# Reading a nanobody interface, swap by swap

The target is a Mop domain-containing protein from Oceanospirillaceae.

Target sequence: MMKAVYPIVAKPRMQKARFKSSARNQYSGQVMFMVTEGELVHTRLQLPSGYVIQALLTRASAEAMALKVGGVVSALFKAASVELLLDPHLELEISNQWWGEVTHIVEGNVRDEVTLRIAPEVEITALVNADFCRQQHLYKGDAACAVFSASSVILLTLAWED

Starting nanobody, numbered sequentially along the chain rather than by an antibody scheme: QVQLVESGGGLVQAGGSLRLSCAASGRTDNILAMGWFRQAPGKEREFVAAIYWITGSTYYADSVKGRFTISRDNAKNTVYLQMNSLKPEDTAVYYCAAILISEVGAGIKQRTYWGQGTQVTVSS

Here is the predicted structure of the unmutated complex.
Amino acid sequence: MMKAVYPIVAKPRMQKARFKSSARNQYSGQVMFMVTEGELVHTRLQLPSGYVIQALLTRASAEAMALKVGGVVSALFKAASVELLLDPHLELEISNQWWGEVTHIVEGNVRDEVTLRIAPEVEITALVNADFCRQQHLYKGDAACAVFSASSVILLTLAWED
Amino acid sequence: QVQLVESGGGLVQAGGSLRLSCAASGRTDNILAMGWFRQAPGKEREFVAAIYWITGSTYYADSVKGRFTISRDNAKNTVYLQMNSLKPEDTAVYYCAAILISEVGAGIKQRTYWGQGTQVTVSS
């Protein structure tokens, strides 16, 4: 399945904040759905763009943040928690699967940082093993699917403290 | 580690407009959100508006919706509050606030920083 493709050198234009190794994807949205099953709460968050993030929280966490349908929250997850799927025919049982186009690749010695544009105002970043892009011949302009589990998503409400 | 400096307050007649600015300096890498609060004499400080730093999503108190607009300029680390159709009940000291996040163990911790405040007085 390998194509002979010449690499396109992507110019790095964005340096993520120093927070990039621990929380690299951040979105704001409204809780549209919640269901409690035992000690777990399944949550669906809708972004202004219409895209949905599924998150899985403990009941304790949901209660501590007073999470409710209609509430506005921030969703955060690490770029390292995002995997890339290139085969559109492969079906996965993973809650969040976002197809997009590669817009940036920043190559590193250990990790490559890959950014996908999912929609005009929705981007997602994956931090993959340094060999991945070379082995898969993944370049700017190629299609890829960002895959991340509901349990990787951290939900926050803003806590303004004195 | 973050300092917030407000400007733009003053005296204005009812129906008028003011634009507040708040510049953040210091360690600004981890700003989650910035916002505005206000406190009138003898009252508790109340939420006015907030903006998520990276996404630009905005939130407003019901009392100011349609009249106030929060915006930001990430390059200047500055948040703005455009206040239109001002009423005497908008008279207050307006405080800029920023929430920064950090990792603590496996979790995320939020810390709030406050500016010194700027007086807005709306005369009838």

Every structure and outcome here is a model's prediction, untested by experiment.

## 1. Y52F

What is the expected affinity change for Y52F, in the binder's CDR2? None to speak of. The tyrosine rests against the target's S74 and L158. Phenylalanine, lacking the hydroxyl, keeps both and adds S28 and V72, but the pose shifts. Binder E103 gains a salt bridge to target R24, while binder I99 leaves target A159. Gains and losses may cancel, and the starting sequence remains the working design.

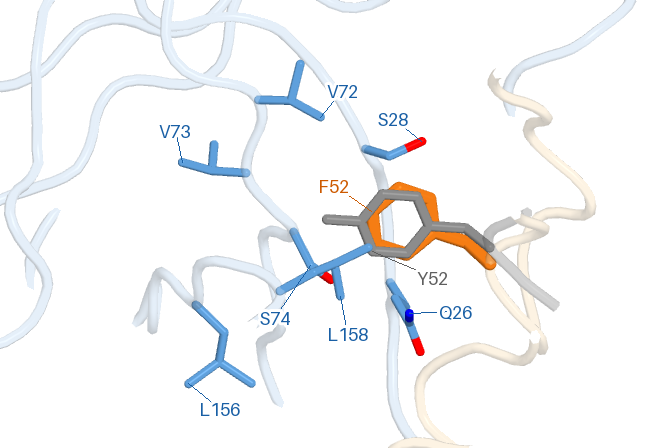
Y52F near target S28, V72, S74 and L158, with the old side chain gray, the new one orange and target residues blue. Each close-up shows one of several predicted models, with close polar atoms joined by dashes; the discussion ignores those that don't recur across predictions.

## 2. S57F

Would S57F, also in CDR2, hurt the binder's predicted grip? No, it would improve it. Serine only grazes the target's S28, whereas phenylalanine lies against S28, P48 and V72. Proline and valine offer nonpolar surfaces, so the ring probably buries a patch that serine leaves exposed. Nearby, binder Y59 moves from target V72 to L158 and W160. This mutant becomes the working design.

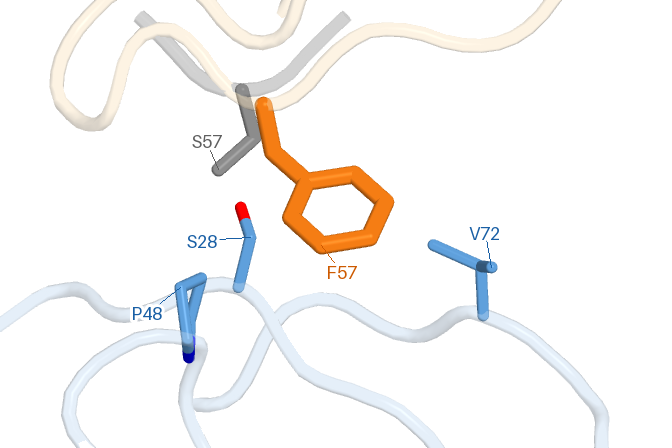
S57F with target S28, P48 and V72.

## 3. Q110K

Can you say whether Q110K, in CDR3, raises predicted binding? It doesn't; it lowers it sharply. Glutamine hydrogen-bonds to the target's backbone at T157 and A159, and with lysine the model finds no reliable way to dock the binder. An amide can both donate and accept hydrogen bonds, while lysine's charged tip only donates, which may explain the loss. Q110 stays.

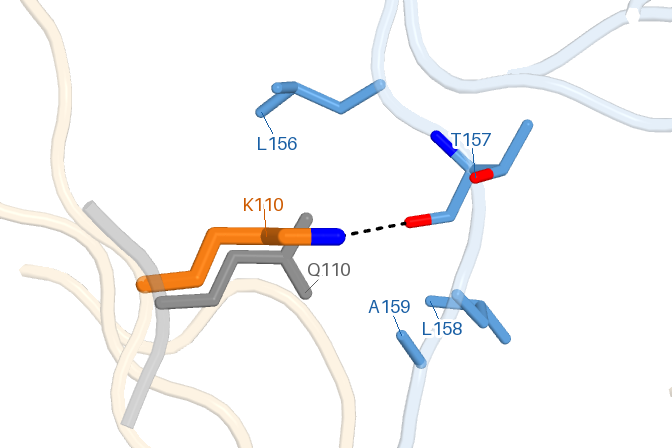
Q110K with target L156, T157, L158 and A159.

## 4. Y59D

Is predicted binding enhanced by Y59D, in CDR2? Yes, enhanced. The tyrosine touches the target's L158 and hydrogen-bonds to W160, yet the small, charged aspartate makes no lasting target contact. Binder A33 also loses its contact with W160. The contacts don't explain this gain, but D59 joins the working design.

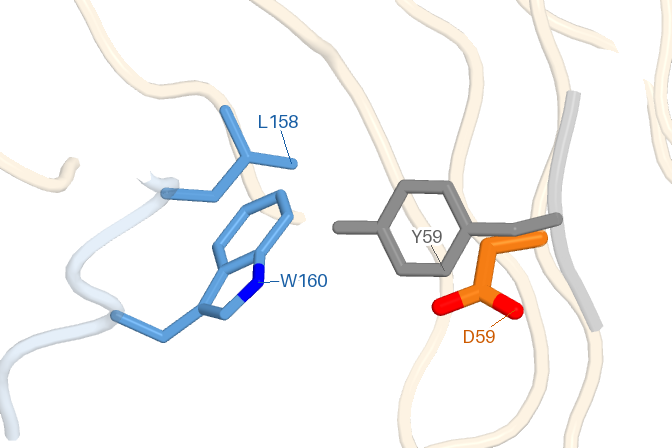
Y59D with target L158 and W160.

## 5. T112S

Does T112S, in CDR3, do anything to predicted binding at all? Not really, it's neutral. Both residues lie against the target's E161 and hydrogen-bond to the backbone of A159 and E161. Serine retains the hydroxyl, and threonine's extra methyl appears to matter little. The working design keeps T112.

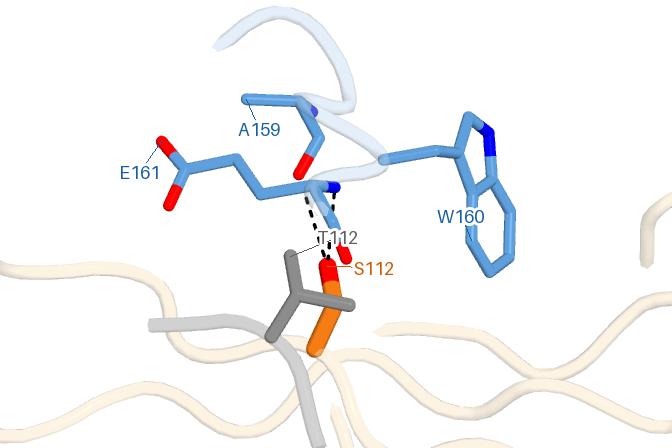
T112S with target A159, W160 and E161.

## 6. L32F and I99L

What is the expected affinity change when L32F in CDR1 comes with I99L in CDR3? An increase. Binder L32 touches only the target's L158, while phenylalanine spreads across Q26, S74, L156 and L158. L99 keeps isoleucine's contacts with target L158, A159 and W160. Some contacts elsewhere go, including binder T112's hydrogen bond to A159. Broader nonpolar coverage by the ring is a plausible cause, but neither swap is tested alone, so neither can claim the credit. Both carry forward.

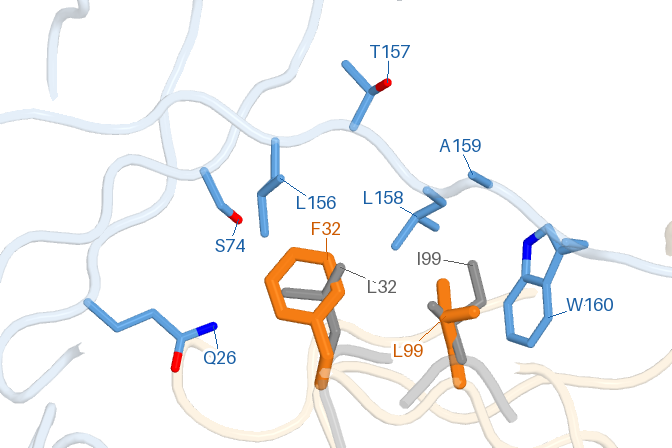
L32F and I99L with target Q26, S74 and L156 through W160.

## 7. G35W

Would G35W, in CDR1, hurt the predicted grip? Yes, it would weaken it severely. Glycine just brushes the target's W160, and the tryptophan mutant yields no trustworthy complex. Having no side chain, glycine may leave room that the target's own tryptophan needs. G35 stays.

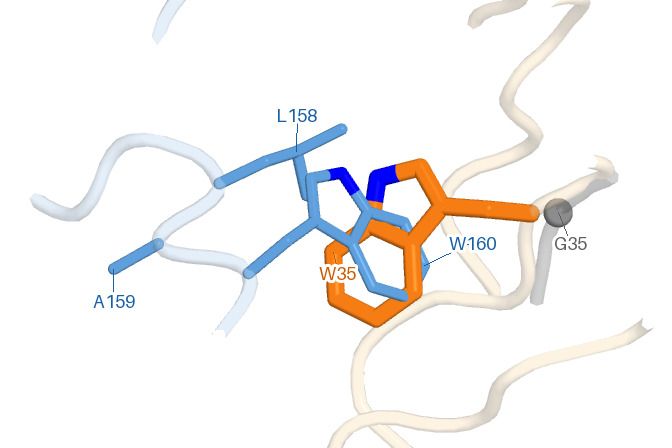
G35W, laid onto the earlier design's pose, with target L158, A159 and W160.

## 8. T28L and L99P

Can you say whether T28L in CDR1, together with L99P in CDR3, raises predicted binding? It doesn't; it lowers it greatly. Binder position 28 has no stable target contact before or after. L99 covers the target's L158, A159 and W160, but proline retains only W160, and binder E103 loses a salt bridge to target K78. Proline's short reach and constrained backbone make it the likelier culprit, though the pair cannot be separated. Neither swap is kept.

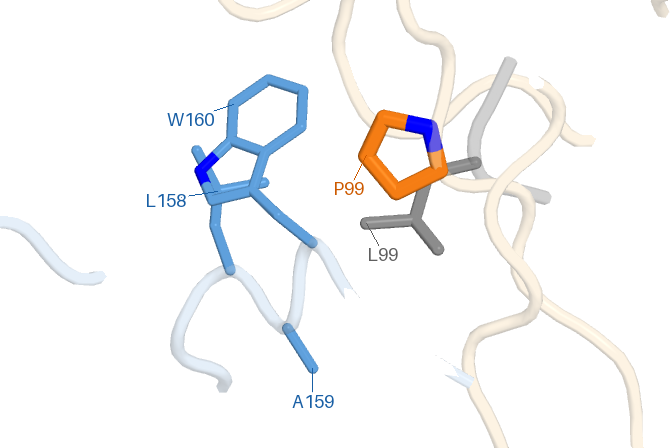
L99P with target L158, A159 and W160.

## 9. Y52F

Is predicted binding enhanced by Y52F in CDR2, now that the working design carries F32, F57, D59 and L99? Yes, enhanced. Here tyrosine meets the target's V72 and L158, and phenylalanine adds S28, V73 and S74. Binder D59 also reaches V72, although E103's salt bridge to target K78 goes.

The same swap is neutral in the starting sequence, so context matters. Perhaps the new neighboring rings make a less polar setting that suits a ring without a hydroxyl. F52 enters the working design.

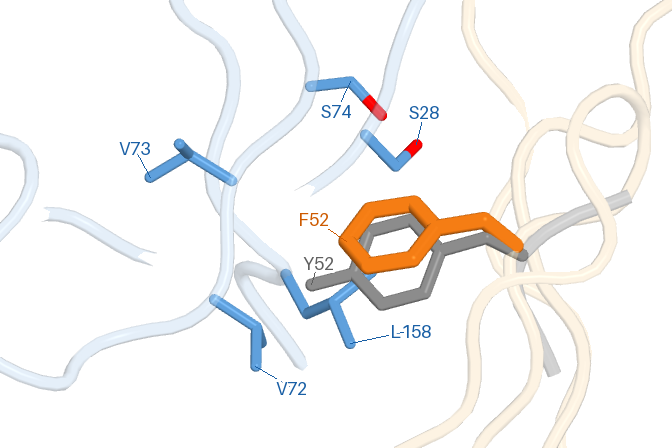
Y52F with target S28, V72, V73, S74 and L158.

## 10. F57T and A98M

Does pairing F57T in CDR2 with A98M in CDR3 do anything to predicted binding? Yes, it weakens it greatly. F57 by now spans the target's S28, G29, Q30, P48 and V72, while threonine reaches only S28. Binder position 98 merely skims target W160 as either residue. Losing the ring is the likely problem, consistent with serine's poorer showing at 57, but methionine may contribute. Both swaps are dropped.

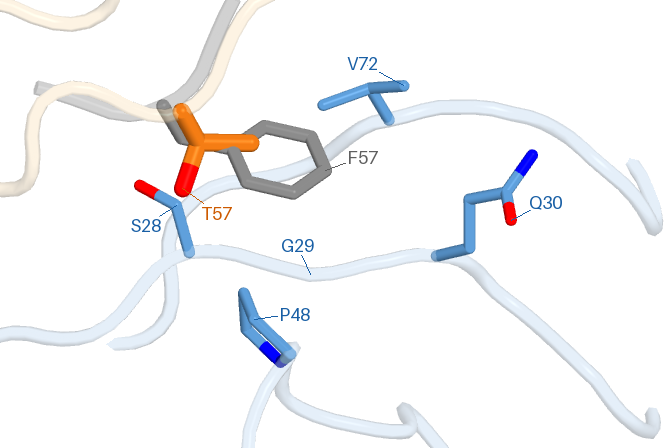
F57T with target S28, G29, Q30, P48 and V72.

## 11. F32S and F52M

What is the expected affinity change for F32S in CDR1 plus F52M in CDR2? A large decrease. F32 covers the target's S74, L156 and L158, whereas serine abandons these and touches F19. Methionine keeps F52's contacts apart from S74. Elsewhere, binder Q110 loses its hydrogen bond to target A159, and I101 and Q110 meet target L156. A small polar residue and a flexible chain probably cover this surface less well than flat rings, though their shares of the loss are unknown. The working design is unchanged.

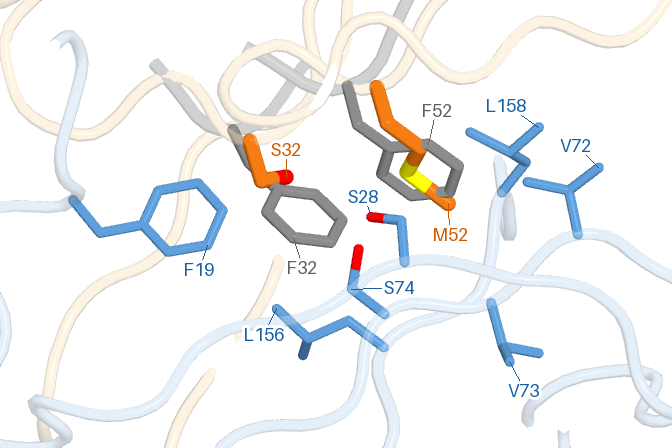
F32S and F52M with target F19, S28, V72, S74, L156 and L158.

## 12. M34Y

Would M34Y, in CDR1, hurt the predicted grip? Yes, it would weaken it. Both residues make only glancing contact with the target's W160, but binder L99 slips off target A159. Position 34 typically points into a nanobody's core, so a bulky ring might disturb the neighboring loops. M34 stays.

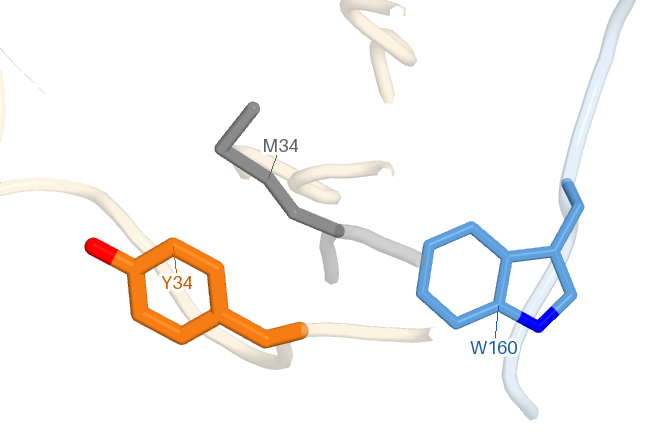
M34Y with target W160.

## 13. T112E

Can you say whether T112E, in CDR3, raises predicted binding? It doesn't; it lowers it sharply. Glutamate keeps threonine's contact and backbone hydrogen bond with the target's E161 but loses W160. Binder Q110 and W114 lose hydrogen bonds to the target's backbone, and F32 leaves target L158. Since serine is tolerated here, the trouble is probably extra length or a negative charge beside the target's acidic E161 and D162. T112 stays.

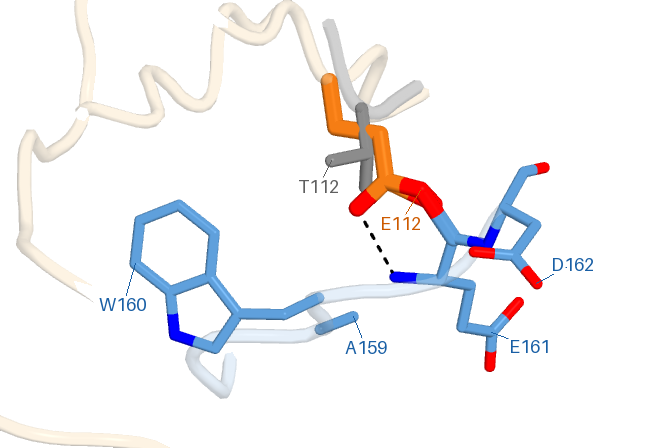
T112E with target A159, W160, E161 and D162.

## 14. A33F

Is predicted binding enhanced by A33F, in CDR1? No, greatly diminished. Alanine lightly touches the target's L158 and W160, and with phenylalanine no convincing bound arrangement emerges. Although a ring fits next door at 32, this position seems to lack the space. A33 stays.

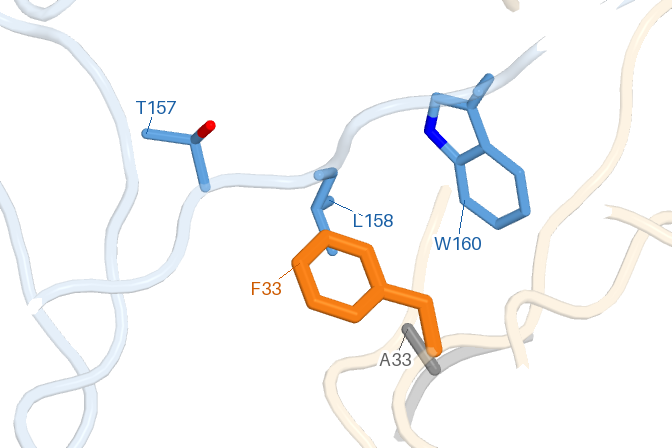
A33F, laid onto the earlier design's pose, with target T157, L158 and W160.

## 15. A33V and G35L

Do A33V and G35L, both in CDR1, do anything to predicted binding? Yes, they weaken it drastically. Binder A33 sits at the edge of target L158 and W160, and G35 at the edge of W160. With both enlarged, the model cannot place the binder with confidence. Crowding would fit every mutant at these positions, though this pair doesn't show whether valine alone is tolerated. Neither swap is kept.

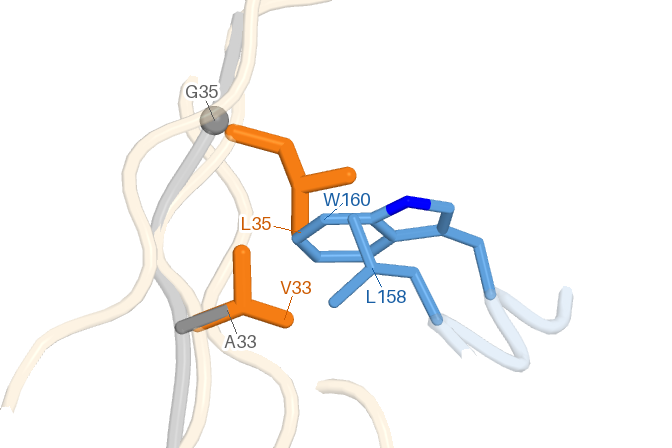
A33V and G35L, laid onto the earlier design's pose, with target L158 and W160.

## What this target wants

The best design is mutant 9, carrying L32F, Y52F, S57F, Y59D and I99L. It is predicted to bind far better than the start, with a confidently modelled interface.

Final sequence: QVQLVESGGGLVQAGGSLRLSCAASGRTDNIFAMGWFRQAPGKEREFVAAIFWITGFTDYADSVKGRFTISRDNAKNTVYLQMNSLKPEDTAVYYCAALLISEVGAGIKQRTYWGQGTQVTVSS

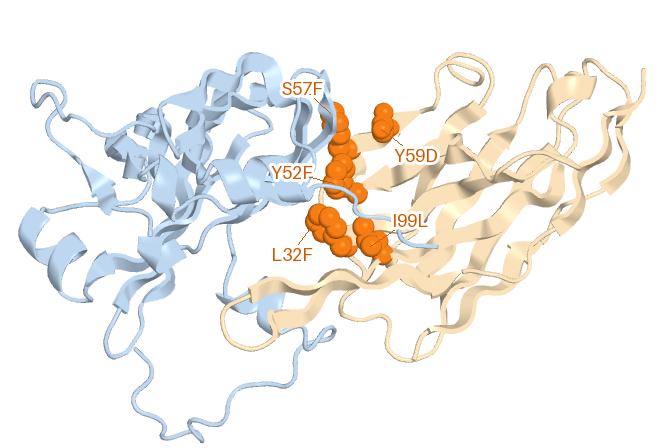
The final complex, with the target pale blue, the binder pale orange and the side chains that differ from the start as orange spheres.

The predictions favor phenylalanines at binder positions 32, 52 and 57, covering the target's strand surface around S28, V72 and S74 and extending to P48, L156 and L158. Aspartate is preferred to tyrosine at 59, for reasons the contacts leave open.

The target's tail, from T157 to E161, takes both nonpolar contacts and backbone hydrogen bonds. Binder L99 lies along L158 to W160, with F37 and A97 also against W160. Binder Q110, T112 and framework W114 supply the hydrogen bonds, and the predictions favor glutamine at 110 and a small hydroxyl-bearing residue at 112.

They argue against extra bulk at binder 33 and 35, tyrosine at 34, lysine at 110 and glutamate at 112. On the weaker evidence of paired swaps, they also discourage proline at 99 and giving up the phenylalanine rings.